# An antibody against a stress-response A/B barrel protein

We start with an antibody Fv sitting against a largely helical face of its target, a stress-response A/B barrel domain-containing protein. Every structure and binding effect here is computed, not measured.

Here is the target: MIRHCVFMRFRDDVPSLDRQSIYRDLQTLCAKLPGALTITSGANVSPEEGMDKGFSEGFILDFADAAARDAYLVHPEHQEIAGRIVASTAGGTDGVFVFDMEV

And here is our starting design: VH: QVQLVESGGGVVRPGRSLRLSCAASGFTISEEWMNWVRQAPGKGLEWVAYIGLIRGRGYYRDSVKGRFTISRDDSKNTLYLQMNSLRTEDTAVYYCARAEDVPYTKYVIQFLMSVWGLGTTVTVSS VL: DIVMTQSPLSLSVTPGEPASISCRSSQSLLWLYGANKLDWYLQKPGHSPQLLIYLASKRASGVPDRFSGSGSGTEYTLKISRVEAEDVGVYYCMQSYNILPTFGQGTKLEIK

Modelled complex:
């Protein structure tokens, strides 16, 4: 199983509704993909303040295997959502943190 | 044969509306990122809008946002641009273009406007 | 908006000679996996635009190998190794880095 962890530095001028629409569209896409098992999104609630390095919210998506993760990454709807994410971050792609682990 | 044919251009006064159409053949427009690009007389290309794959979400250049609406009718395989509150600076040839998805790596695809129509002319003058 | 600035705006070339067109962006176009989100289009007189180069350096289908692209970050170059009469037209760079694409002003190429 692949755990795909994605966290963002959204700009302050990005409304909460725009952020919520990104997570909703990710949930809808994952429901169409048989190897996308679960998605969880939220903000950092850690008491270890400053340790998130500004990546204060995001999502975690579990895939059955690497092939399922790869199919998600190249999906045209994912590319559309990724463009919306990058347009909403401070520093473009620098405002996106991605970490995949085998679990 | 992949083809795009624009129509609906004309001469109108400022503040009026027009609807442009782009009839697609040889592919299904609901599966592709479709664009409008315009060119004012003697000027360069300017991207106007595209329609995404997710719920037909429209993306707009700031100068047209709130005035223009991109949409499609899947039963007619036709893209639309509804242009309200037209201004003289909206005078241009309007092109419809299909974005093709091309793999860059096995994880990333690229957005390419590889198929273009011939354009339809919009003139906004008093 | 990401501003794209082309240089020169006009170019007159003897057939068989090389041509070079520059494009600069107001911010880096470097995407994931080293992808430079810069494309080149040609609009021949009386025609719709056509794609030449994508991702800074990749030739579109059917584009002759005398066309080449290079660059990274904020600076990009289109080169034609030997200009032919059919190469006449206006060349545009375009960024596809964010969801709001923008074109350069165009470079008109003419034959001497």
């Amino acid at each position: 199983m692949i755990r795909h962890c994605v966290f963002m530095r959204f700009r302050d001028d990005v409304p909460s509704l725009d952020r919520q629409s990104i997570y909703r569209d990710l949930q809808t896409l994952c429901a169409k993909l048989p190897g996308a098992l679960t998605i969880t999104s939220g903000a950092n609630v850690s008491p270890e303040e400053g340790m998130d390095k500004g990546f204060s919210e995001g999502f975690i998506l579990d895939f059955a295997d690497a092939a399922a993760r790869d199919a998600y990454l190249v999906h045209p709807e994912h590319q559309e959502i990724a463009g919306r994410i990058v347009a909403s971050t401070a520093g473009g792609t620098d405002g996106v943190f991605v970490f995949d682990m085998e679990v | 044969q992949v083809q795009l044919v624009e129509s609906g251009g004309g001469v109108v006064r400022p503040g009026r509306s027009l609807r442009l159409s782009c009839a697609a053949s040889g592919f299904t427009i609901s599966e592709e990122w479709m664009n409008w690009v315009r060119q004012a007389p003697g000027k360069g290309l300017e991207w106007v809008a595209y329609i995404g794959l997710i719920r037909g979400r429209g993306y707009y250049r700031d100068s047209v946002k709130g005035r223009f609406t991109i949409s499609r009718d899947d039963s007619k395989n036709t893209l639309y641009l509804q242009m309200n509150s037209l201004r003289t600076e909206d005078t241009a040839v309007y092109y419809c273009a299909r974005a093709e998805d091309v793999p860059y790596t096995k994880y990333v695809i690229q957005f390419l406007m590889s198929v273009w129509g011939l354009g339809t002319t919009v003139t906004v003058s008093s | 908006d990401i501003v794209m600035t082309q240089s020169p705006l006009s170019l007159s070339v003897t057939p068989g000679e090389p041509a070079s067109i520059s494009c600069r962006s107001s911010q880096s176009l470097l995407w994931l996996y080293g992808a430079n989100k810069l494309d080149w289009y040609l609009q021949k007189p009386g025609h719709s635009p056509q794609l030449l180069i994508y991702l800074a350096s990749k030739r579109a289908s059917g584009v002759p190998d005398r066309f080449s692209g290079s660059g990274s970050g904020t600076e990009y170059t289109l080169k034609i190794s030997r200009v032919e009469a059919e190469d006449v037209g206006v060349y545009y760079c375009m960024q596809s880095y964010n969801i709001l694409p923008t074109f350069g002003q165009g470079t008109k190429l003419e034959i001497k």

Numbering is sequential along each chain, and binder residues are marked heavy or light. Heavy Trp33 and CDR-H2 gather around the target's Glu80. CDR-H3 reaches toward target Asp70, Leu73 and Gln79, while the light chain covers target Gly83, Val86, Ala87 and Thr93. Each mutant is built on the best design so far, which we call the template.

## CDR-H2 and the light-chain aromatics

Our first mutant takes heavy isoleucine 54 to leucine and heavy arginine 55 to glycine. The isoleucine lies against target Asp25, Glu77, Glu80 and Ile81, and the arginine forms a salt bridge with Asp25. Affinity is estimated to be close to the template's, so we keep the template. Leucine retains the isoleucine's contacts except Asp25, and heavy Arg57 takes over the salt bridge, which probably compensates.

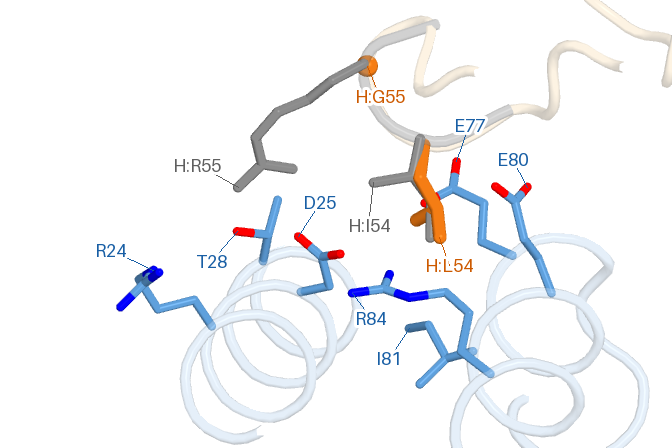
Heavy isoleucine 54 to leucine and arginine 55 to glycine, with old side chains gray, new ones orange, and target residues including Asp25 and Glu80 blue. Only one of the repeated predictions is pictured each time, with dashes for its possible hydrogen bonds; some don't hold up in repeat predictions, and the text doesn't count them.

Next come heavy isoleucine 54 to arginine and light tyrosine 97 to histidine. The tyrosine rests on target Val86 and hydrogen-bonds to the backbone of Thr93. This binder is predicted to grip far less firmly than the template. It has no reliable placement, so we can only suspect that lost packing outweighs any attraction between arginine and the nearby acids.

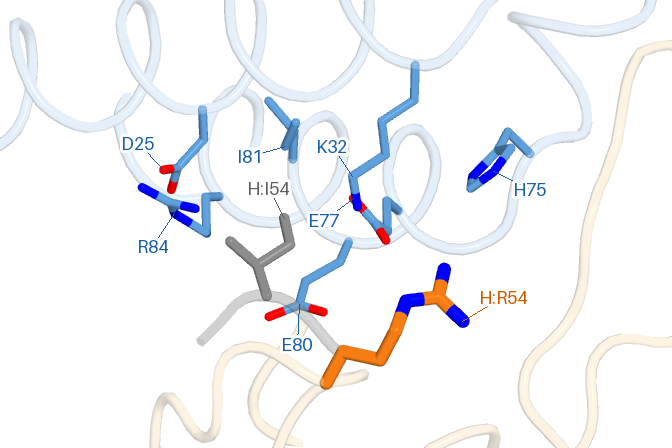
Heavy isoleucine 54 to arginine, overlaid on the template's pose near target Asp25, Glu77 and Glu80.

Now we pair light tyrosine 97 to histidine with light tryptophan 31 to leucine. Both original rings touch target Val86 and Thr93. Predicted affinity is severely compromised. The pose is uncertain, but the smaller side chains plausibly cover too little of this patch.

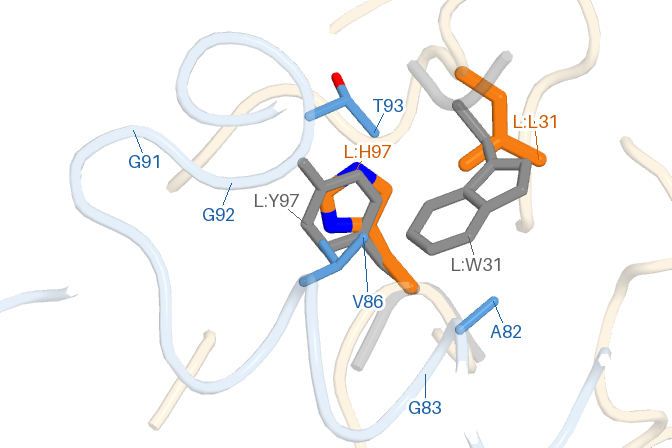
Light tyrosine 97 to histidine and tryptophan 31 to leucine, overlaid on the template's pose near target Val86 and Thr93.

Consider heavy isoleucine 54 to methionine with heavy tyrosine 59 to tryptophan. This tyrosine lies along target Glu80 and Arg84, hydrogen-bonding to the glutamate. Estimated affinity is lower than the template's. We cannot trust the modelled contacts, though losing the tyrosine's hydroxyl could contribute.

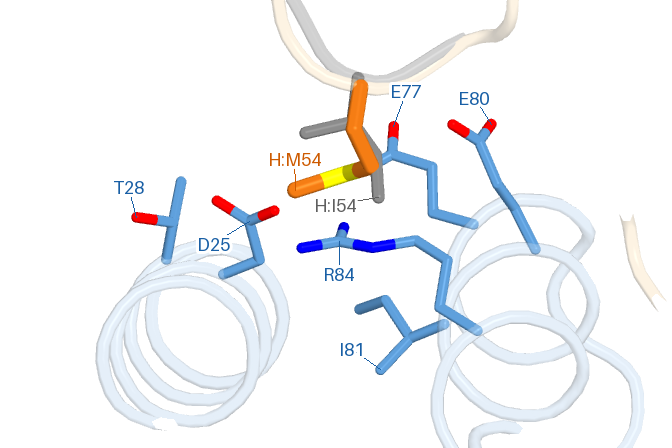
Heavy isoleucine 54 to methionine, beside target Glu77, Glu80 and Ile81.

Another mutant takes heavy leucine 53 to lysine and light tryptophan 31 to tyrosine. The leucine touches target Pro76, and its backbone hydrogen-bonds to Glu80. We expect a looser grip than the template's. No clear pose emerges, but both swaps may give up useful nonpolar surface.

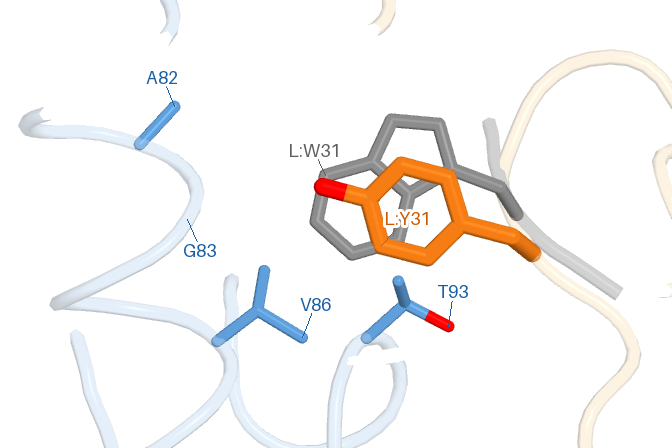
Light tryptophan 31 to tyrosine, beside target Val86 and Thr93.

What about light tryptophan 31 to tyrosine with light leucine 32 to serine? That leucine leans on target Thr93. Computed affinity is badly compromised. Without a dependable structure, our best guess is that a smaller ring and a small polar neighbor leave the patch poorly covered.

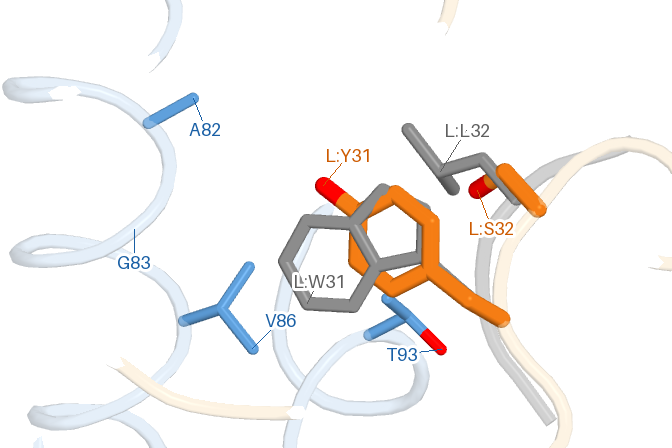
Light tryptophan 31 to tyrosine and leucine 32 to serine, near target Val86 and Thr93.

## Around the target's Asp70 and Glu80

Here we swap heavy tyrosine 59 to histidine and heavy lysine 106 to glutamate. The tyrosine bonds to target Glu80, and the lysine forms a salt bridge with Asp70. Affinity is estimated to fall far below the template's. The placement is unresolved, although repulsion from Asp70 and a shorter reach toward Glu80 are reasonable suspects.

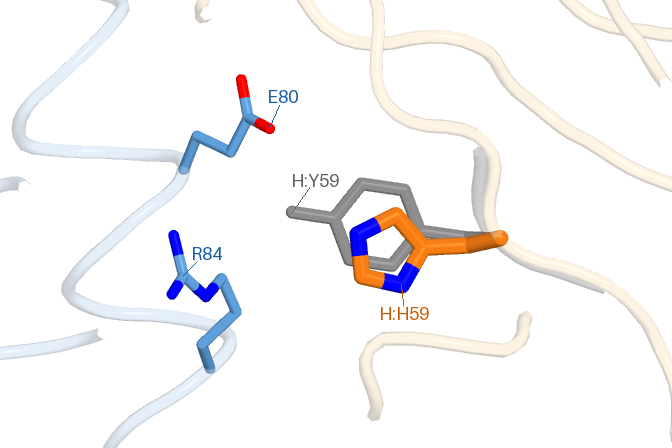
Heavy tyrosine 59 to histidine, overlaid on the template's pose near target Glu80 and Arg84.

We return to heavy isoleucine 54 to arginine, beside target Glu80, now with light tyrosine 97 to asparagine, beside target Val86. The predicted grip is much weaker than the template's. There is no trustworthy pose, and we cannot separate the added charge from the missing ring.

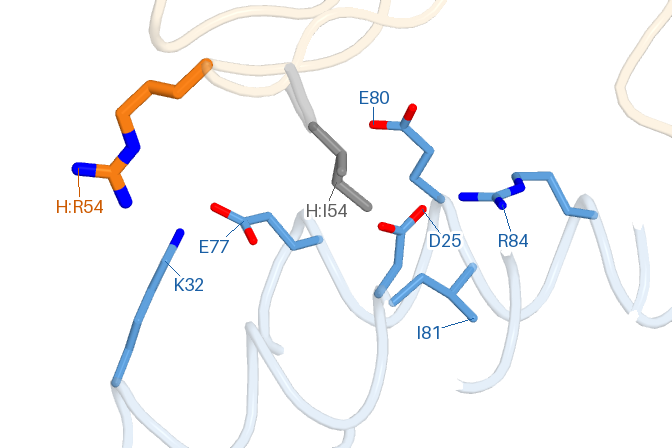
Heavy isoleucine 54 to arginine, overlaid on the template's pose near target Glu77, Glu80 and Ile81.

Then we take heavy leucine 53 to histidine and heavy tyrosine 107 to threonine. The leucine meets target Pro76, while the tyrosine spans Asp70 and Leu73. Modelled affinity is sharply reduced. The new contacts are unknown, but threonine is probably too short to replace the ring.

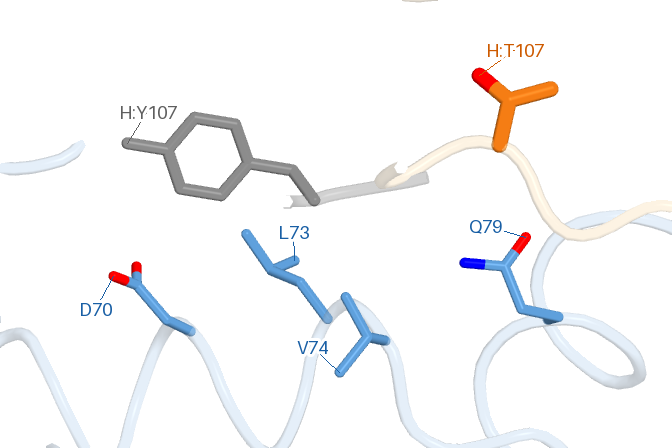
Heavy tyrosine 107 to threonine, overlaid on the template's pose near target Asp70 and Leu73.

## CDR-L1 and the heavy-chain loops

Still on the starting template, we swap light leucine 32 to phenylalanine and light asparagine 98 to aspartate. The leucine touches target Thr93, and the asparagine has no regular partner. Estimated affinity is far higher, and this mutant becomes the template. Phenylalanine reaches target Val86 and Val96 as well as Thr93, while aspartate only grazes Ala87. Broader hydrophobic packing is a plausible reason, though neither swap is tested alone.

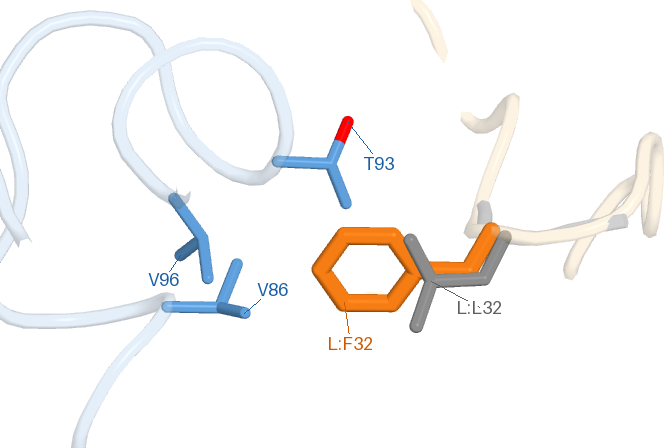
Light leucine 32 to phenylalanine, with target Val86, Thr93 and Val96.

Next are heavy isoleucine 109 to arginine and heavy phenylalanine 111 to leucine. In this template both contact target Gln79, and the isoleucine also meets Val74. The mutant is predicted to grip about as firmly, so the template stays. Arginine preserves the packing, presumably through its long stem, while leucine loses contact. Heavy Tyr107 gains a hydrogen bond to target Asp70, perhaps offsetting that loss, and heavy Arg57 replaces heavy Arg55 at target Asp25.

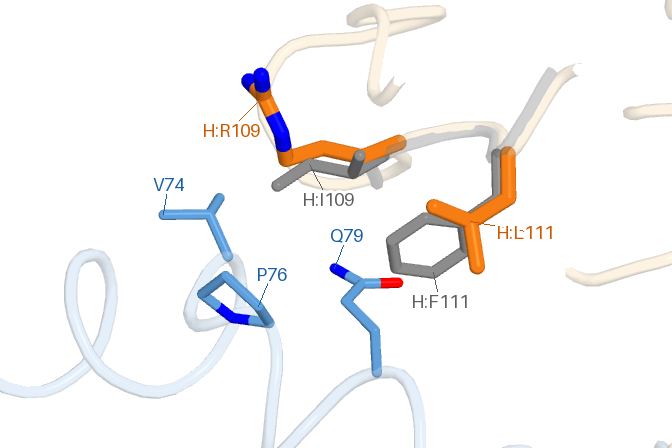
Heavy isoleucine 109 to arginine and phenylalanine 111 to leucine, near target Val74, Pro76 and Gln79.

Now try heavy leucine 53 to arginine and light tryptophan 31 to arginine. The leucine covers target Pro76, and the tryptophan covers Val86 and Thr93. Predicted affinity is heavily compromised. The binder finds no convincing position, possibly because charged groups suit these uncharged surfaces poorly.

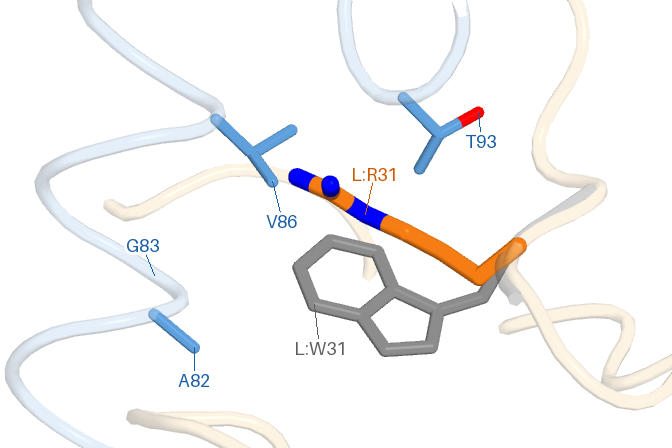
Light tryptophan 31 to arginine, overlaid on the template's pose near target Val86 and Thr93.

We move on to heavy tyrosine 59 to arginine and light leucine 30 to glutamine. The tyrosine engages target Glu80 and Arg84, while the leucine just brushes Thr93. Affinity is estimated to be below the template's. Glutamine remains peripheral, but arginine loses the tyrosine's packing and hydrogen bond and puts positive charge near target Arg84, which likely hurts.

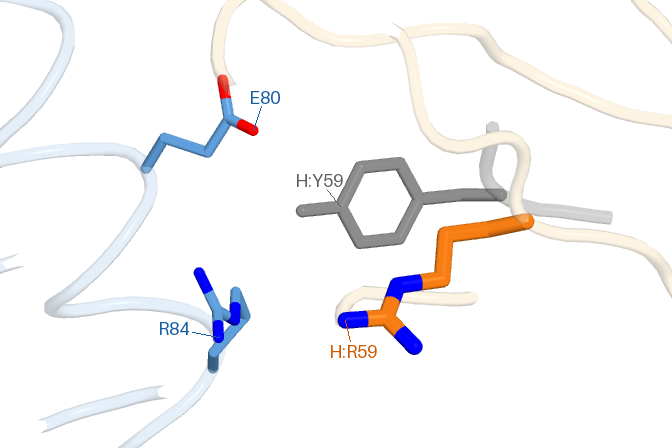
Heavy tyrosine 59 to arginine, beside target Glu80 and Arg84.

Take heavy arginine 55 to lysine with light leucine 30 to isoleucine. The arginine pairs with target Asp25 and sits near Arg84, and the leucine skims Thr93. Predicted affinity is essentially unaltered, and we keep the template. Lysine makes no lasting contact, and isoleucine stays at the margin. Again heavy Arg57 picks up the salt bridge, apparently covering for its neighbor.

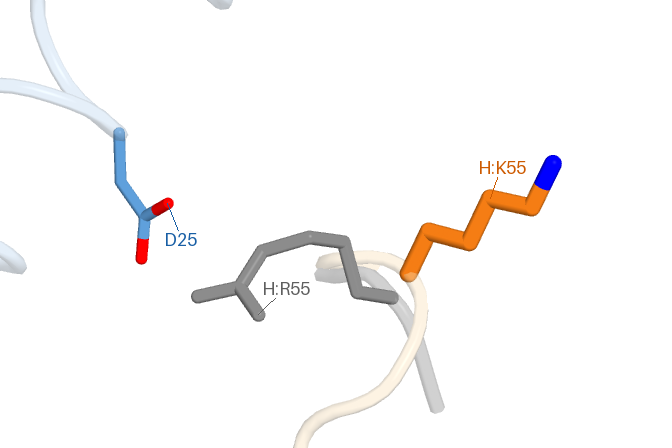
Heavy arginine 55 to lysine, with target Asp25.

## Beside the target's Gln79 and Glu80

This mutant takes heavy threonine 105 to asparagine and heavy valine 108 to leucine. The threonine has no stable target contact, and the valine only grazes target Val74 and Gln79. Estimated affinity is higher than the template's, so both swaps carry forward. The new residues are no more engaged than the old, and heavy Ile109 even loses contact with target Val74. The contacts do not explain this gain.

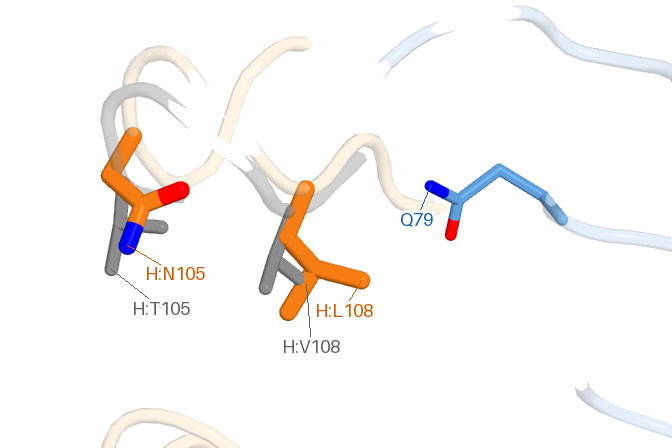
Heavy valine 108 to leucine and threonine 105 to asparagine, with target Gln79.

From there we swap heavy isoleucine 54 to valine and heavy leucine 108 to glutamate. The isoleucine has its original contacts plus a backbone hydrogen bond to target Glu80, and the leucine skims Val74 and Gln79. The predicted grip is far weaker than the template's. The pose shifts, valine scarcely reaches target Glu80 and Arg84, and glutamate finds no partner. Heavy Ile109 leaves target Pro76 and Gln79, and light Tyr97 leaves target Val86, suggesting that the cost spreads across the interface.

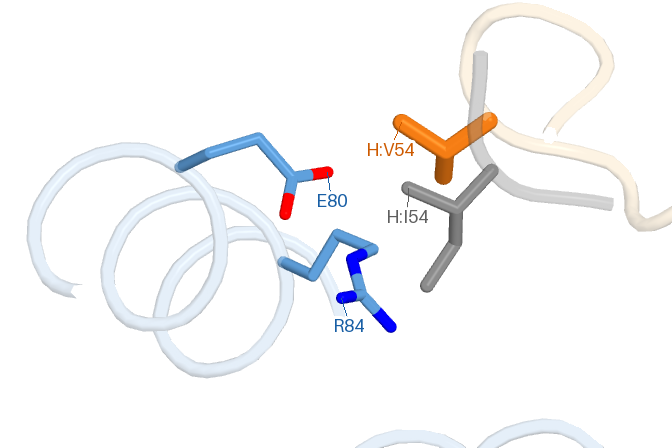
Heavy isoleucine 54 to valine near target Glu80 and Arg84, with the template overlaid on the mutant's pose.

Now consider heavy isoleucine 54 to tyrosine with light tyrosine 97 to methionine. The isoleucine sits by target Glu80 and Ile81, while the light-chain tyrosine covers Val86 and Thr93 and bonds to the latter's backbone. Computed affinity is severely compromised. The new tyrosine hydrogen-bonds to target Asp25 and touches Thr28, but gives up packing against Glu77, Glu80 and Ile81. Methionine makes only glancing contact, and CDR-H3 loses packing against target Gln79. The new bonds apparently cannot repay those losses.

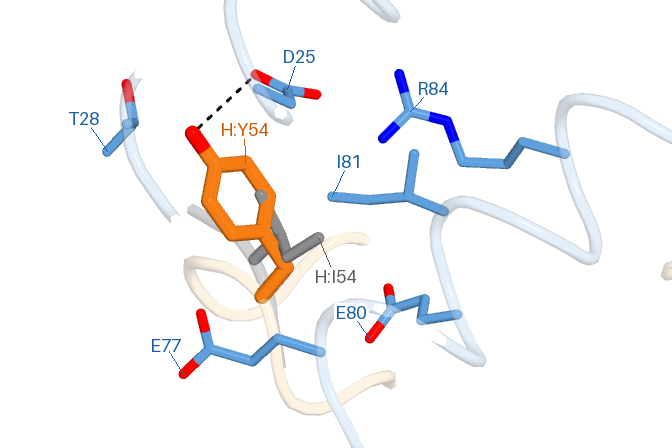
Heavy isoleucine 54 to tyrosine, among target Asp25, Thr28, Glu80 and Ile81.

## What this target wants

The best design overall carries light Phe32 and Asp98 with heavy Asn105 and Leu108, and is predicted to bind far more strongly than the start.

Here is its sequence: VH: QVQLVESGGGVVRPGRSLRLSCAASGFTISEEWMNWVRQAPGKGLEWVAYIGLIRGRGYYRDSVKGRFTISRDDSKNTLYLQMNSLRTEDTAVYYCARAEDVPYNKYLIQFLMSVWGLGTTVTVSS VL: DIVMTQSPLSLSVTPGEPASISCRSSQSLLWFYGANKLDWYLQKPGHSPQLLIYLASKRASGVPDRFSGSGSGTEYTLKISRVEAEDVGVYYCMQSYDILPTFGQGTKLEIK

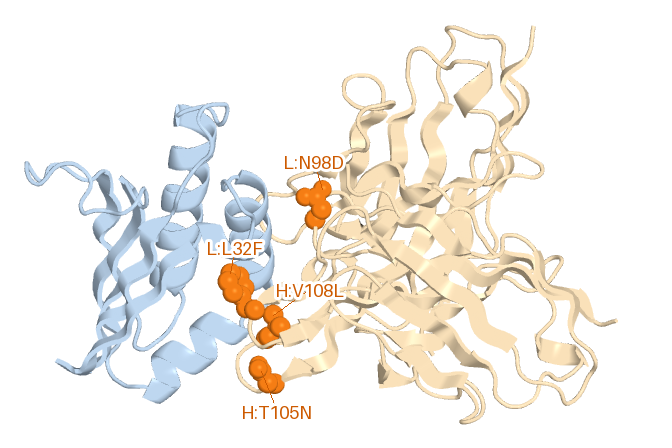
The final complex, with the target pale blue, the binder pale orange, and side chains that differ from the start as orange spheres.

The predictions favor broad aromatic cover over target Val86, Thr93 and Val96, supplied by light Trp31, Phe32 and Tyr97, with the tyrosine bonding to the target's backbone. Around target Pro76 and Glu80, they favor heavy Leu53, isoleucine or leucine at heavy 54, and the hydrogen-bonding ring of heavy Tyr59. Heavy Tyr107 supplies another ring against target Asp70 and Leu73. Heavy 55 seems flexible when a nearby arginine can serve target Asp25, and heavy 109 and 111 tolerate some change.

The predictions argue against shrinking the light-chain aromatics, putting charge at heavy 53, 54 or 108 or light 31, and adding like charges near target Asp70 or Arg84. Because the swaps all come in pairs, each of these preferences remains an inference.